# Shaping a nanobody against FliW

A lone phenylalanine lies among leucines and a valine on the strands of this site on the flagellar assembly protein FliW. The site's helices add an arginine, a histidine and more leucines, and its loops range from small and polar to hydrophobic.

The target sequence is: MSAIRFVSPPPGLEPLADFELSPVDGAAGLFTLASAERPEIRLFTLDAERHLPGYSPELPDDRAVELGIETADQAQLLVVVTPSLQGSTVNLLAPVIVNRLTGAALQLVLDDDAFPVRAELAALAGA

The binder is a nanobody (VHH), which starts as: EVQLVESGGGVVQPGGSLRLSCVASRISLSGMLLAWYRQTPGNQRDWLATIDFFDRKNYADSVKGRFTVSRDNAKNTVYLQMNSLRPEDTALYYCRDGFFDYWGQGTLVTVSS

Predicted structure:
């Protein structure tokens, strides 16, 4: 488990800012991100560096400063997974960026409309 | 409703092999996180193996090298191949969907001489 502190609450989850990031048993690079205040509010997140090598959105400099990120290896890039009975999707438009050293985080809504909010996981798996 | 149904359990001698199946209904296993667990009386369920939505596989140390998880999406089925079985592998075996927490009812494996 790792403590996560959003510098501002994720969109739609206001005012929740304190979360815990927990690995999922047997699924490297998959995590649950659960509110410390409201544990029933829980997201699945996927480490993009490990699982989505072609996905490299830019972190604006002012956001990097806000997170205290000085080098690229300090940044963890997570995408939110939405499970579905017909096929799970990931949100590539609004990644979560975490400072690996401090746990400071924010959810960044990207300006580029080429990033889908619902990308099918199965289509990304080595398609 | 969504069901996960395990089968293939039975009685086998030490050193033997069994293949467990888990057939899903009303849920597509494509793009899902699937896991096998086992339980002995009076104990919590122990995680054994996971096959993720990219077909990446991970195993608990106790079964690594002996058990293999696999998936056939066309049959909506996940498998657990169990080789070199030992008496301590005797348990009730469950499949589980890790996104929605659906569980099967279990299939019993008994390893005894």
């Amino acid at each position: 488990m790792s403590a996560i502190r959003f510098v501002s609450p994720p969109p739609g989850l206001e005012p929740l800012a304190d979360f815990e990031l927990s690995p999922v048993d047997g699924a490297a690079g998959l995590f649950t991100l659960a509110s410390a205040e409201r544990p029933e509010i829980r997201l699945f997140t996927l480490d993009a560096e490990r699982h989505l090598p072609g996905y490299s959105p830019e972190l604006p400099d002012d956001r990097a400063v806000e997170l205290g990120i000085e080098t690229a290896d300090q940044a963890q890039l997570l995408v939110v997974v939405t499970p579905s009975l017909q096929g799970s999707t990931v949100n590539l438009l609004a990644p979560v960026i975490v400072n690996r050293l401090t746990g400071a985080a924010l959810q960044l809504v990207l300006d580029d409309d080429a990033f889908p909010v619902r990308a099918e996981l199965a289509a990304l798996a080595g398609a | 409703e969504v069901q996960l149904v395990e089968s293939g359990g039975g009685v086998v001698q030490p050193g033997g092999s069994l293949r467990l199946s888990c057939v899903a209904s009303r849920i597509s296993l494509s793009g899902m996180l699937l896991a096998w667990y086992r339980q002995t009386p009076g104990n919590q369920r122990d995680w054994l193996a996971t096959i993720d939505f990219f077909d990446r596989k991970n195993y608990a140390d106790s079964v690594k090298g002996r058990f293999t998880v696999s998936r056939d999406n066309a049959k909506n089925t996940v498998y657990l191949q169990m080789n070199s079985l030992r008496p301590e592998d005797t348990a009730l075996y469950y499949c589980r969907d890790g996104f929605f927490d659906y569980w099967g009812q279990g299939t019993l494996v008994t390893v005894s001489s």

Every structure and binding outcome here comes from computation, and none has been measured. Residues are numbered sequentially along each chain, without an antibody numbering scheme. All mutations are in the binder, and each mutant is compared with the baseline, the best design up to that point.

## 1. Ser28Glu

Ser28Glu, in CDR1, is predicted to be tolerated. Both residues form a backbone-to-backbone hydrogen bond with the target's Leu85 and rest against its Gln86. Such a bond needs no particular side chain, which probably explains the indifference. The starting design remains the baseline.

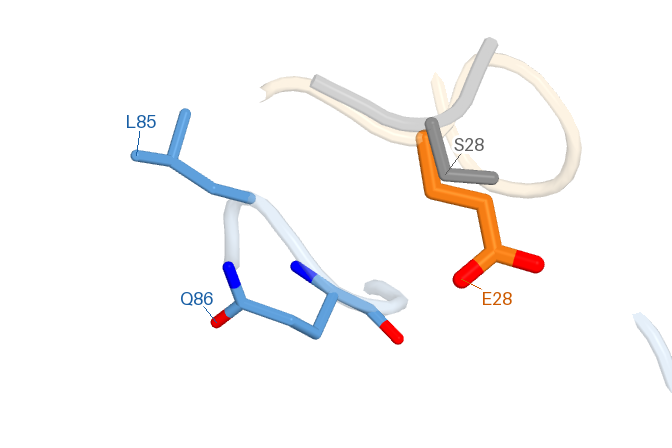
Ser28Glu beside target Leu85 and Gln86, with the old side chain gray, the new one orange and target residues blue. Throughout, dashed lines are the polar contacts of just the one model drawn; the discussion ignores those that don't recur across predictions.

## 2. Ser30Thr

With Ser30Thr, binding is expected to stay about the same. This CDR1 serine only grazes the target's Gly87 and Ala122, and threonine grazes Ala122 alone. Its extra methyl group seems to find little to cover, and the mutation is not kept.

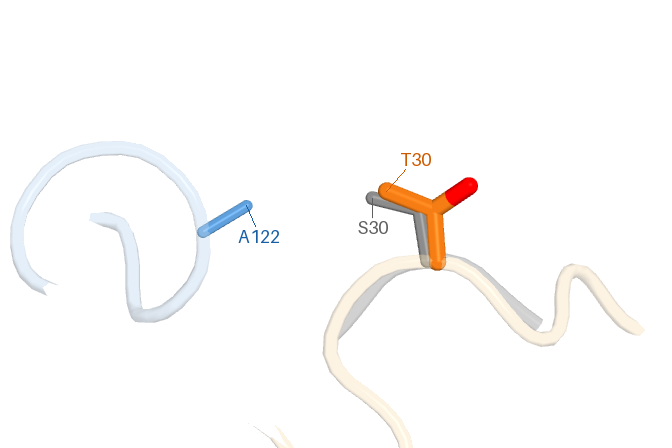
Ser30Thr near target Ala122.

## 3. Phe53Pro/Arg56Glu

The CDR2 pair Phe53Pro/Arg56Glu is predicted to be highly advantageous. Binder Arg56 touches and hydrogen-bonds to the target's His51, but holds a positive charge close to its Arg50. Glutamate gives up the histidine contacts and forms a salt bridge with that arginine.

Binder Phe53 lies against the target's Leu30, Leu46 and Leu121, whereas proline retains only Leu121. Turning repulsion into attraction is a plausible source of the gain, and proline may also stiffen the loop, but their contributions cannot be separated. Both enter the baseline.

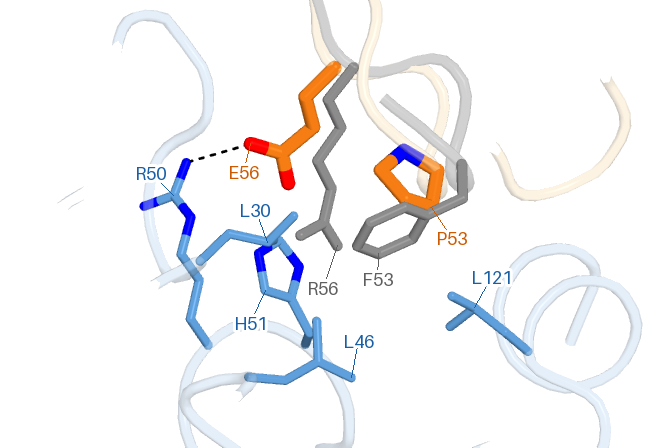
Phe53Pro/Arg56Glu with target Leu30, Leu46, Arg50, His51 and Leu121.

## 4. Arg26Gln/Asp52Asn

Arg26Gln/Asp52Asn is expected to be a weaker binder. Before and after, position 26 in CDR1 skims the target's Leu85, and position 52 in CDR2 skims its Ala27, Ala28 and His51. Binder Phe54 even gains contact with target Leu52. Each mutation removes a charge, but the contacts do not explain the decline. Neither is retained.

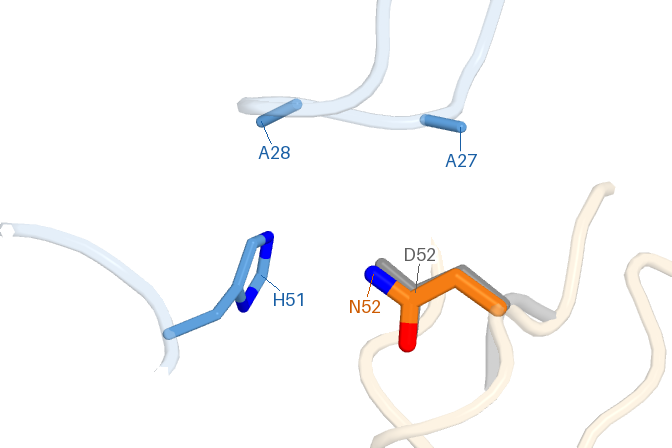
Asp52Asn near target Ala27, Ala28 and His51.

## 5. Arg26Glu/Gly98Ser

Arg26Glu/Gly98Ser is predicted to be tolerated, leaving the baseline as it is. Binder position 26 stays at the fringe of target Leu85, and position 98 in CDR3 at the fringe of target Phe44. Since even reversing the charge at 26 passes here, suspicion for the previous loss shifts toward Asp52Asn, though neither mutant isolates it.

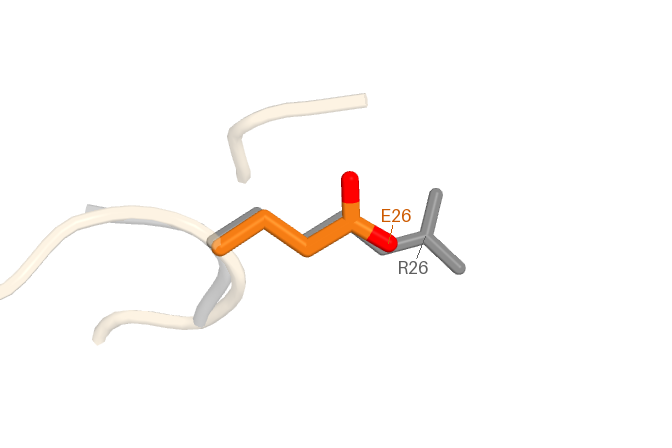
Arg26Glu, with no target residue close enough to draw.

## 6. Glu56Gly/Phe99Tyr

Together, Glu56Gly/Phe99Tyr are predicted to be severely damaging. Glycine loses the salt bridge to target Arg50 and makes no lasting contact in its place. In CDR3, Phe99 sits against the target's Leu30, Phe44, Val81 and Pro83, while tyrosine holds only Phe44 and Pro83. A hydroxyl may suit this nonpolar patch poorly, but either mutation could account for the loss, and both are dropped.

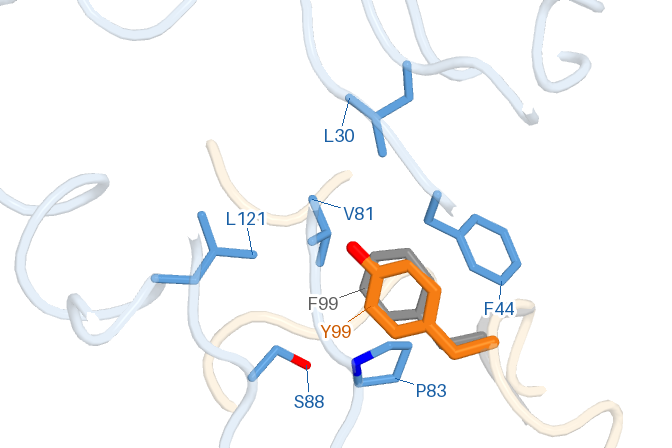
Phe99Tyr among target Leu30, Phe44, Val81, Pro83, Ser88 and Leu121.

## 7. Phe99Leu

Phe99Leu alone is expected to give a much weaker binder. Leucine keeps the target's Phe44 and Pro83 but loses its Leu30 and Val81. Being hydrophobic is apparently not enough: the longer, flat phenyl ring seems needed to span these strand residues. The baseline keeps Phe99.

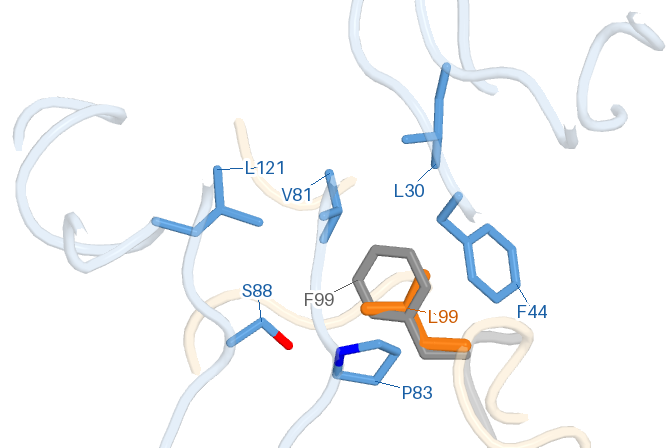
Phe99Leu among target Leu30, Phe44, Val81, Pro83, Ser88 and Leu121.

## 8. Ser28Ile

Back in CDR1, Ser28Ile is predicted to be tolerated. The backbone hydrogen bond to target Leu85 persists, and isoleucine leans on target Gln86, which serine no longer does in the current baseline. The added contact brings no evident benefit, so serine stays.

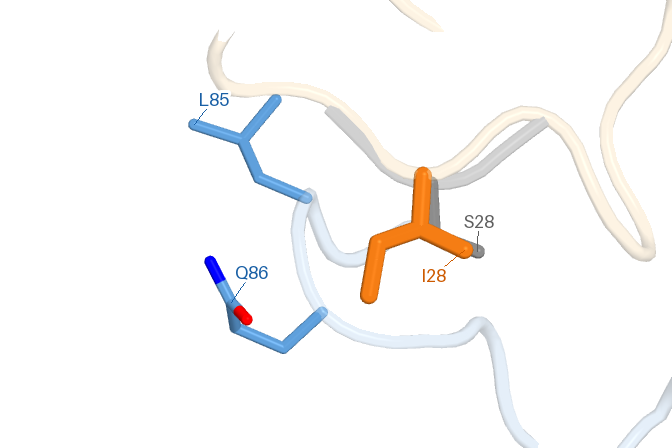
Ser28Ile beside target Leu85 and Gln86.

## 9. Ser28Thr/Met32Glu

Ser28Thr/Met32Glu is expected to bind about as well as the baseline. Threonine preserves the backbone bond to target Leu85. Met32, also in CDR1, only brushes the target's Ser84 and Ser88, whereas glutamate hydrogen-bonds to Ser88. Binder Phe99 additionally reaches target Ser88 and Leu121. The new hydrogen bond may merely repay the cost of drawing a carboxylate away from water. Neither mutation is carried forward.

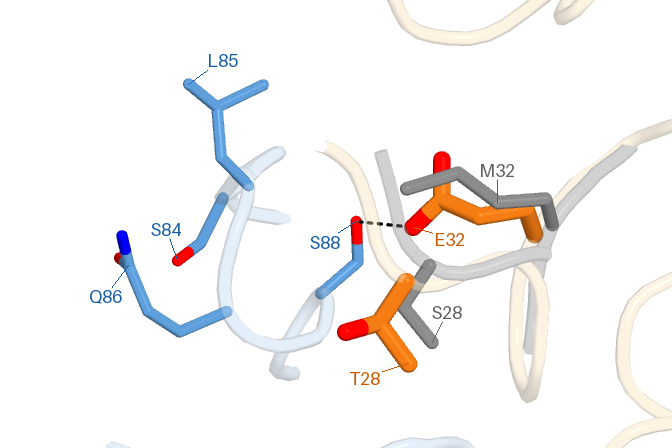
Ser28Thr/Met32Glu with target Ser84, Leu85, Gln86 and Ser88.

## 10. Phe100Ile

Phe100Ile, in CDR3, is predicted to be tolerated. Phenylalanine lies along the target's Pro83, Ser84 and Leu85, while isoleucine makes only glancing contact with Pro83 and Leu85. This ring, resting on a loop, appears far more dispensable than its neighbor at binder position 99. The baseline is unchanged.

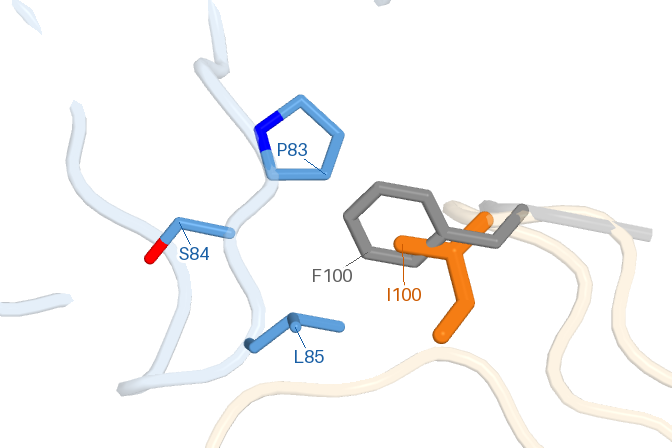
Phe100Ile beside target Pro83, Ser84 and Leu85.

## 11. Phe54Met/Phe99Tyr

Phe54Met/Phe99Tyr is predicted to be damaging and is set aside. In CDR2, Phe54 covers the target's Leu46, His51, Leu121 and Ala125, and methionine trades Leu121 for Leu124. Tyrosine at 99 again loses target Leu30 and Val81.

Elsewhere, the binder's Gly31 gains a backbone hydrogen bond to target Ser88, its Asp52 meets target Ala27, and its Glu56 meets target His51, without making up the difference. The recurring contact loss makes tyrosine a likely contributor, although methionine's share is unknown.

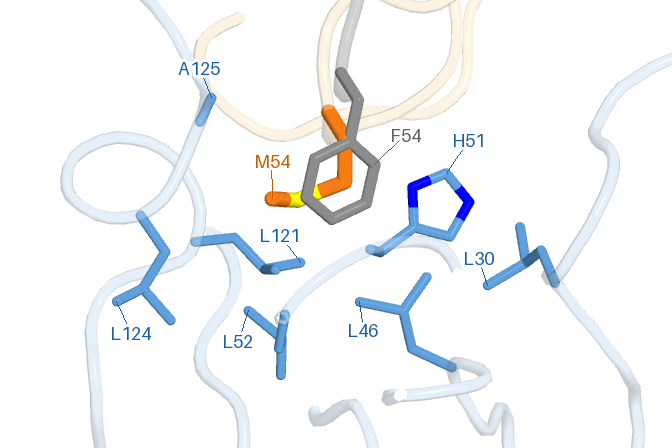
Phe54Met with target Leu30, Leu46, His51, Leu52, Leu121, Leu124 and Ala125.

## 12. Phe99Ile

The Phe99Ile mutant is expected to be a far weaker binder. Like leucine, isoleucine stays on the target's Phe44 and Pro83 and falls short of its Leu30 and Val81. Differently branched aliphatic side chains now give the same result, strengthening the inference that the ring's reach and shape matter. A new contact between binder Asp52 and target Ala27 does not compensate, and Phe99 stays.

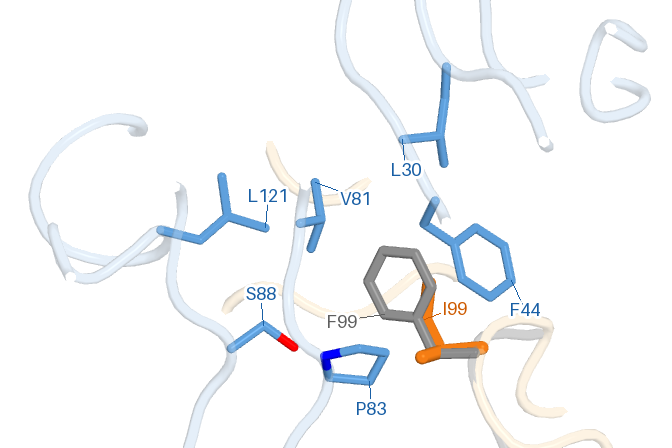
Phe99Ile among target Leu30, Phe44, Val81, Pro83, Ser88 and Leu121.

## 13. Leu33Asp

Leu33Asp, in CDR1, is predicted to be severely damaging. In the baseline, this leucine rests on target Leu30. The mutant cannot be placed reliably on the target, so its contacts are unknown. A charge against a nonpolar surface would be costly, which is a reasonable guess at the cause. The mutation is discarded.

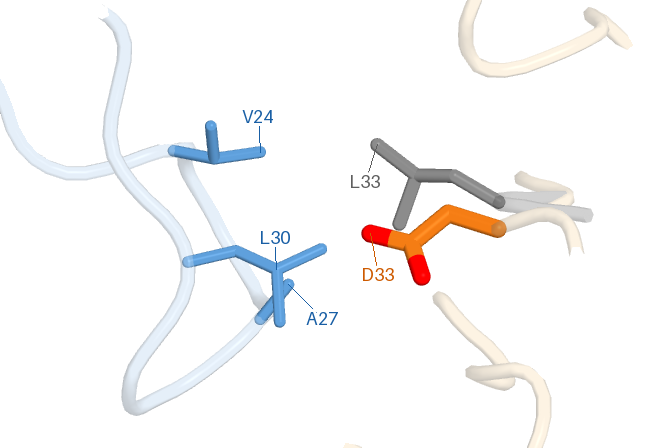
Leu33Asp laid onto the baseline's pose, near target Val24, Ala27 and Leu30.

## 14. Ser28Thr/Leu34Met

For Ser28Thr/Leu34Met, predicted binding is essentially unchanged, and the baseline stands. Threonine keeps the backbone bond to target Leu85 and adds contact with target Gln86. Position 34 in CDR1 has no consistent contact with FliW as either leucine or methionine, so this conservative swap probably goes unnoticed at the interface.

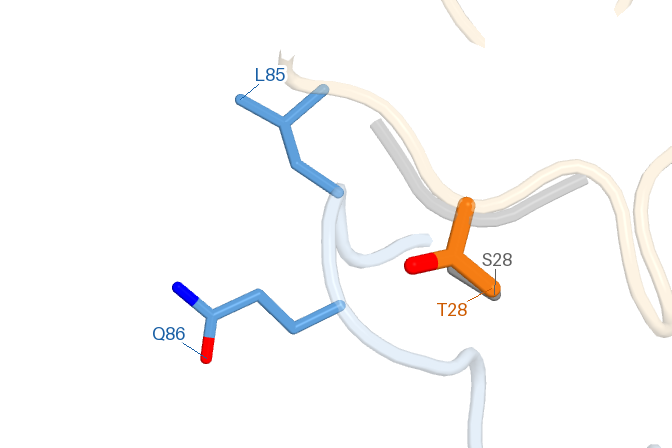
Ser28Thr beside target Leu85 and Gln86.

## 15. Gly31Ala

Gly31Ala is predicted to be advantageous. This CDR1 glycine only skirts the target's Ser88, Leu121 and Ala122, whereas alanine settles against the helical Leu121 and Ala122. Its methyl group plausibly fills a small nonpolar gap, and may also restrain the loop.

Nearby, binder Leu33 gains target Val24, binder Asp52 gains target Ala27, and binder Phe99 exchanges target Leu30 for Leu121. Ala31 joins the baseline.

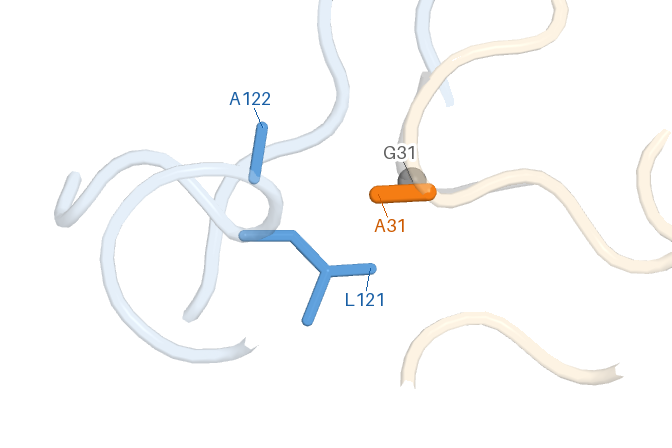
Gly31Ala beside target Leu121 and Ala122.

## 16. Leu33Ser/Phe99Leu

Leu33Ser/Phe99Leu is expected to be a much weaker binder and is not kept. Binder Leu33 sits on the target's Val24 and Leu30, while serine merely grazes these and the target's Ala27 and Phe44. Leucine at 99 retains target Phe44 but loses Pro83 and Leu121.

CDR1 also seems to shift. The binder's Val2 and Ile27 leave target Leu85, and its Ser28 loses the backbone bond there. Instead, Ile27 meets target Pro83, while binder Ala31 touches target Gly87 and makes a backbone hydrogen bond to target Ser88. Phe99Leu alone is already predicted to be very damaging, so serine's own cost is uncertain.

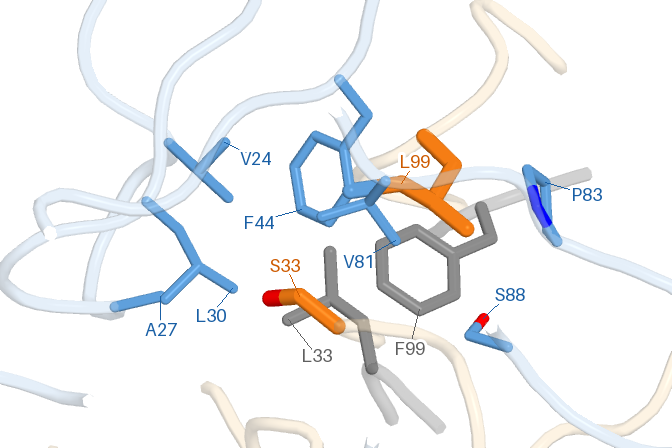
Leu33Ser/Phe99Leu with target Val24, Ala27, Leu30, Phe44, Val81, Pro83 and Ser88.

## 17. Ala31Gly/Phe100Leu

Ala31Gly/Phe100Leu is predicted to be tolerated. Glycine exchanges alanine's contacts with target Leu121 and Ala122 for a backbone hydrogen bond to target Ser88. Leucine, like phenylalanine, covers the target's Pro83, Ser84 and Leu85.

Binder Phe99 gains target Leu30 and Val81 while releasing Leu121, and binder Tyr102 reaches target Leu85. The binder's Leu33 and Asp52 lose target Val24 and Ala27, respectively. Since undoing a favorable mutation costs nothing overall, Leu100 may be offsetting the loss. The baseline still carries Ala31 and Phe100.

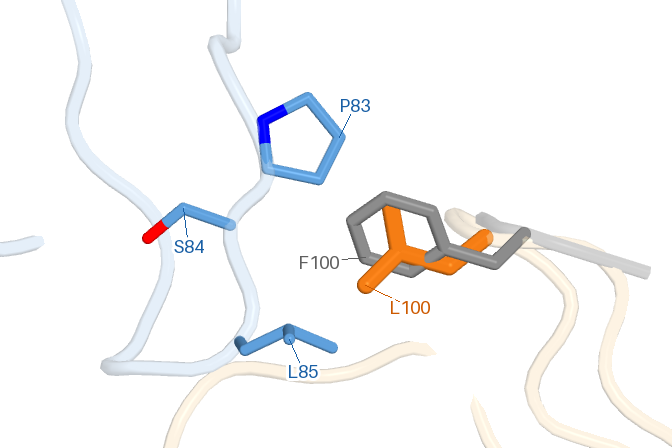
Phe100Leu beside target Pro83, Ser84 and Leu85.

## 18. Leu33Pro/Phe100Leu

Leu33Pro/Phe100Leu is expected to be a stronger binder. Proline gives up target Val24 but maintains nonpolar contact with target Leu30, and leucine at 100 again preserves the contacts with target Pro83, Ser84 and Leu85. Binder Phe99 gains target Leu30 and Val81, and framework Tyr37 forms a hydrogen bond to target Asp25.

Proline may steady CDR1, while a smaller residue at 100 may let Phe99 seat more fully, as the previous mutant also suggests. Neither mutation is tested alone, and both enter the baseline.

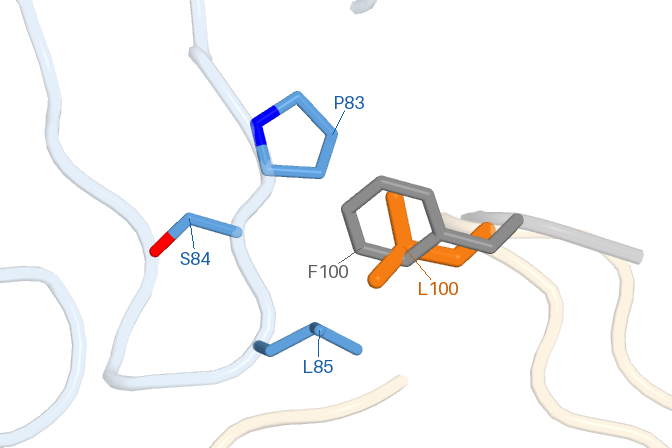
Phe100Leu with target Pro83, Ser84 and Leu85.

## The resulting design

The best design overall carries Gly31Ala/Leu33Pro/Phe53Pro/Arg56Glu/Phe100Leu. It is expected to be a far stronger binder than the starting nanobody, and its interface is modelled with confidence.

Its sequence is: EVQLVESGGGVVQPGGSLRLSCVASRISLSAMPLAWYRQTPGNQRDWLATIDPFDEKNYADSVKGRFTVSRDNAKNTVYLQMNSLRPEDTALYYCRDGFLDYWGQGTLVTVSS

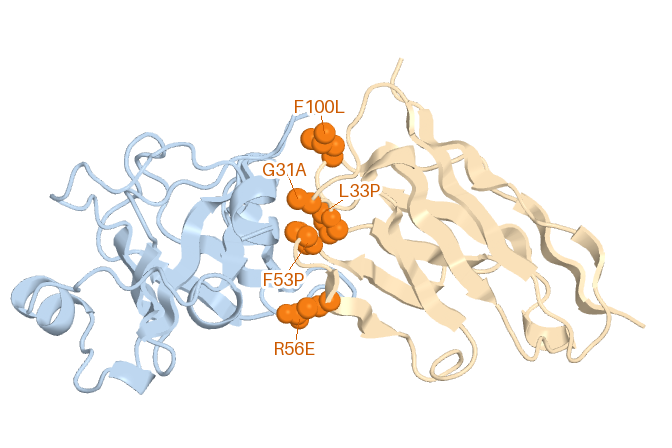
The whole final complex, with the target pale blue, the binder pale orange and side chains that differ from the start as orange spheres.

## What FliW wants from a binder

Most clearly, the predictions favor phenylalanine at binder position 99, spanning the target's Leu30, Phe44, Val81 and Pro83. They strongly disfavor leucine and isoleucine there, and tyrosine appears only in pairs predicted to bind more weakly. Around that ring, they favor alanine at 31 against target Leu121 and Ala122, and a nonpolar leucine or proline at 33 against target Leu30. Aspartate at 33 is to be avoided.

In CDR2, the predictions favor Pro53 together with Glu56, which offers target Arg50 an opposite charge. The binder's Asp52 and Phe54 are prudent to keep, although the evidence comes only from paired mutations. In the final model, its Tyr37, Trp47, Thr50 and Asn58 hold the target loop at Asp25 and Gly26, but none of these is varied.

The edge near target Leu85 is more forgiving. Binder position 28 keeps its backbone hydrogen bond with varied side chains, and position 100 accepts several hydrophobic ones, with leucine in the best design. Overall, the predictions favor a closely fitted nonpolar center with complementary charge beside it.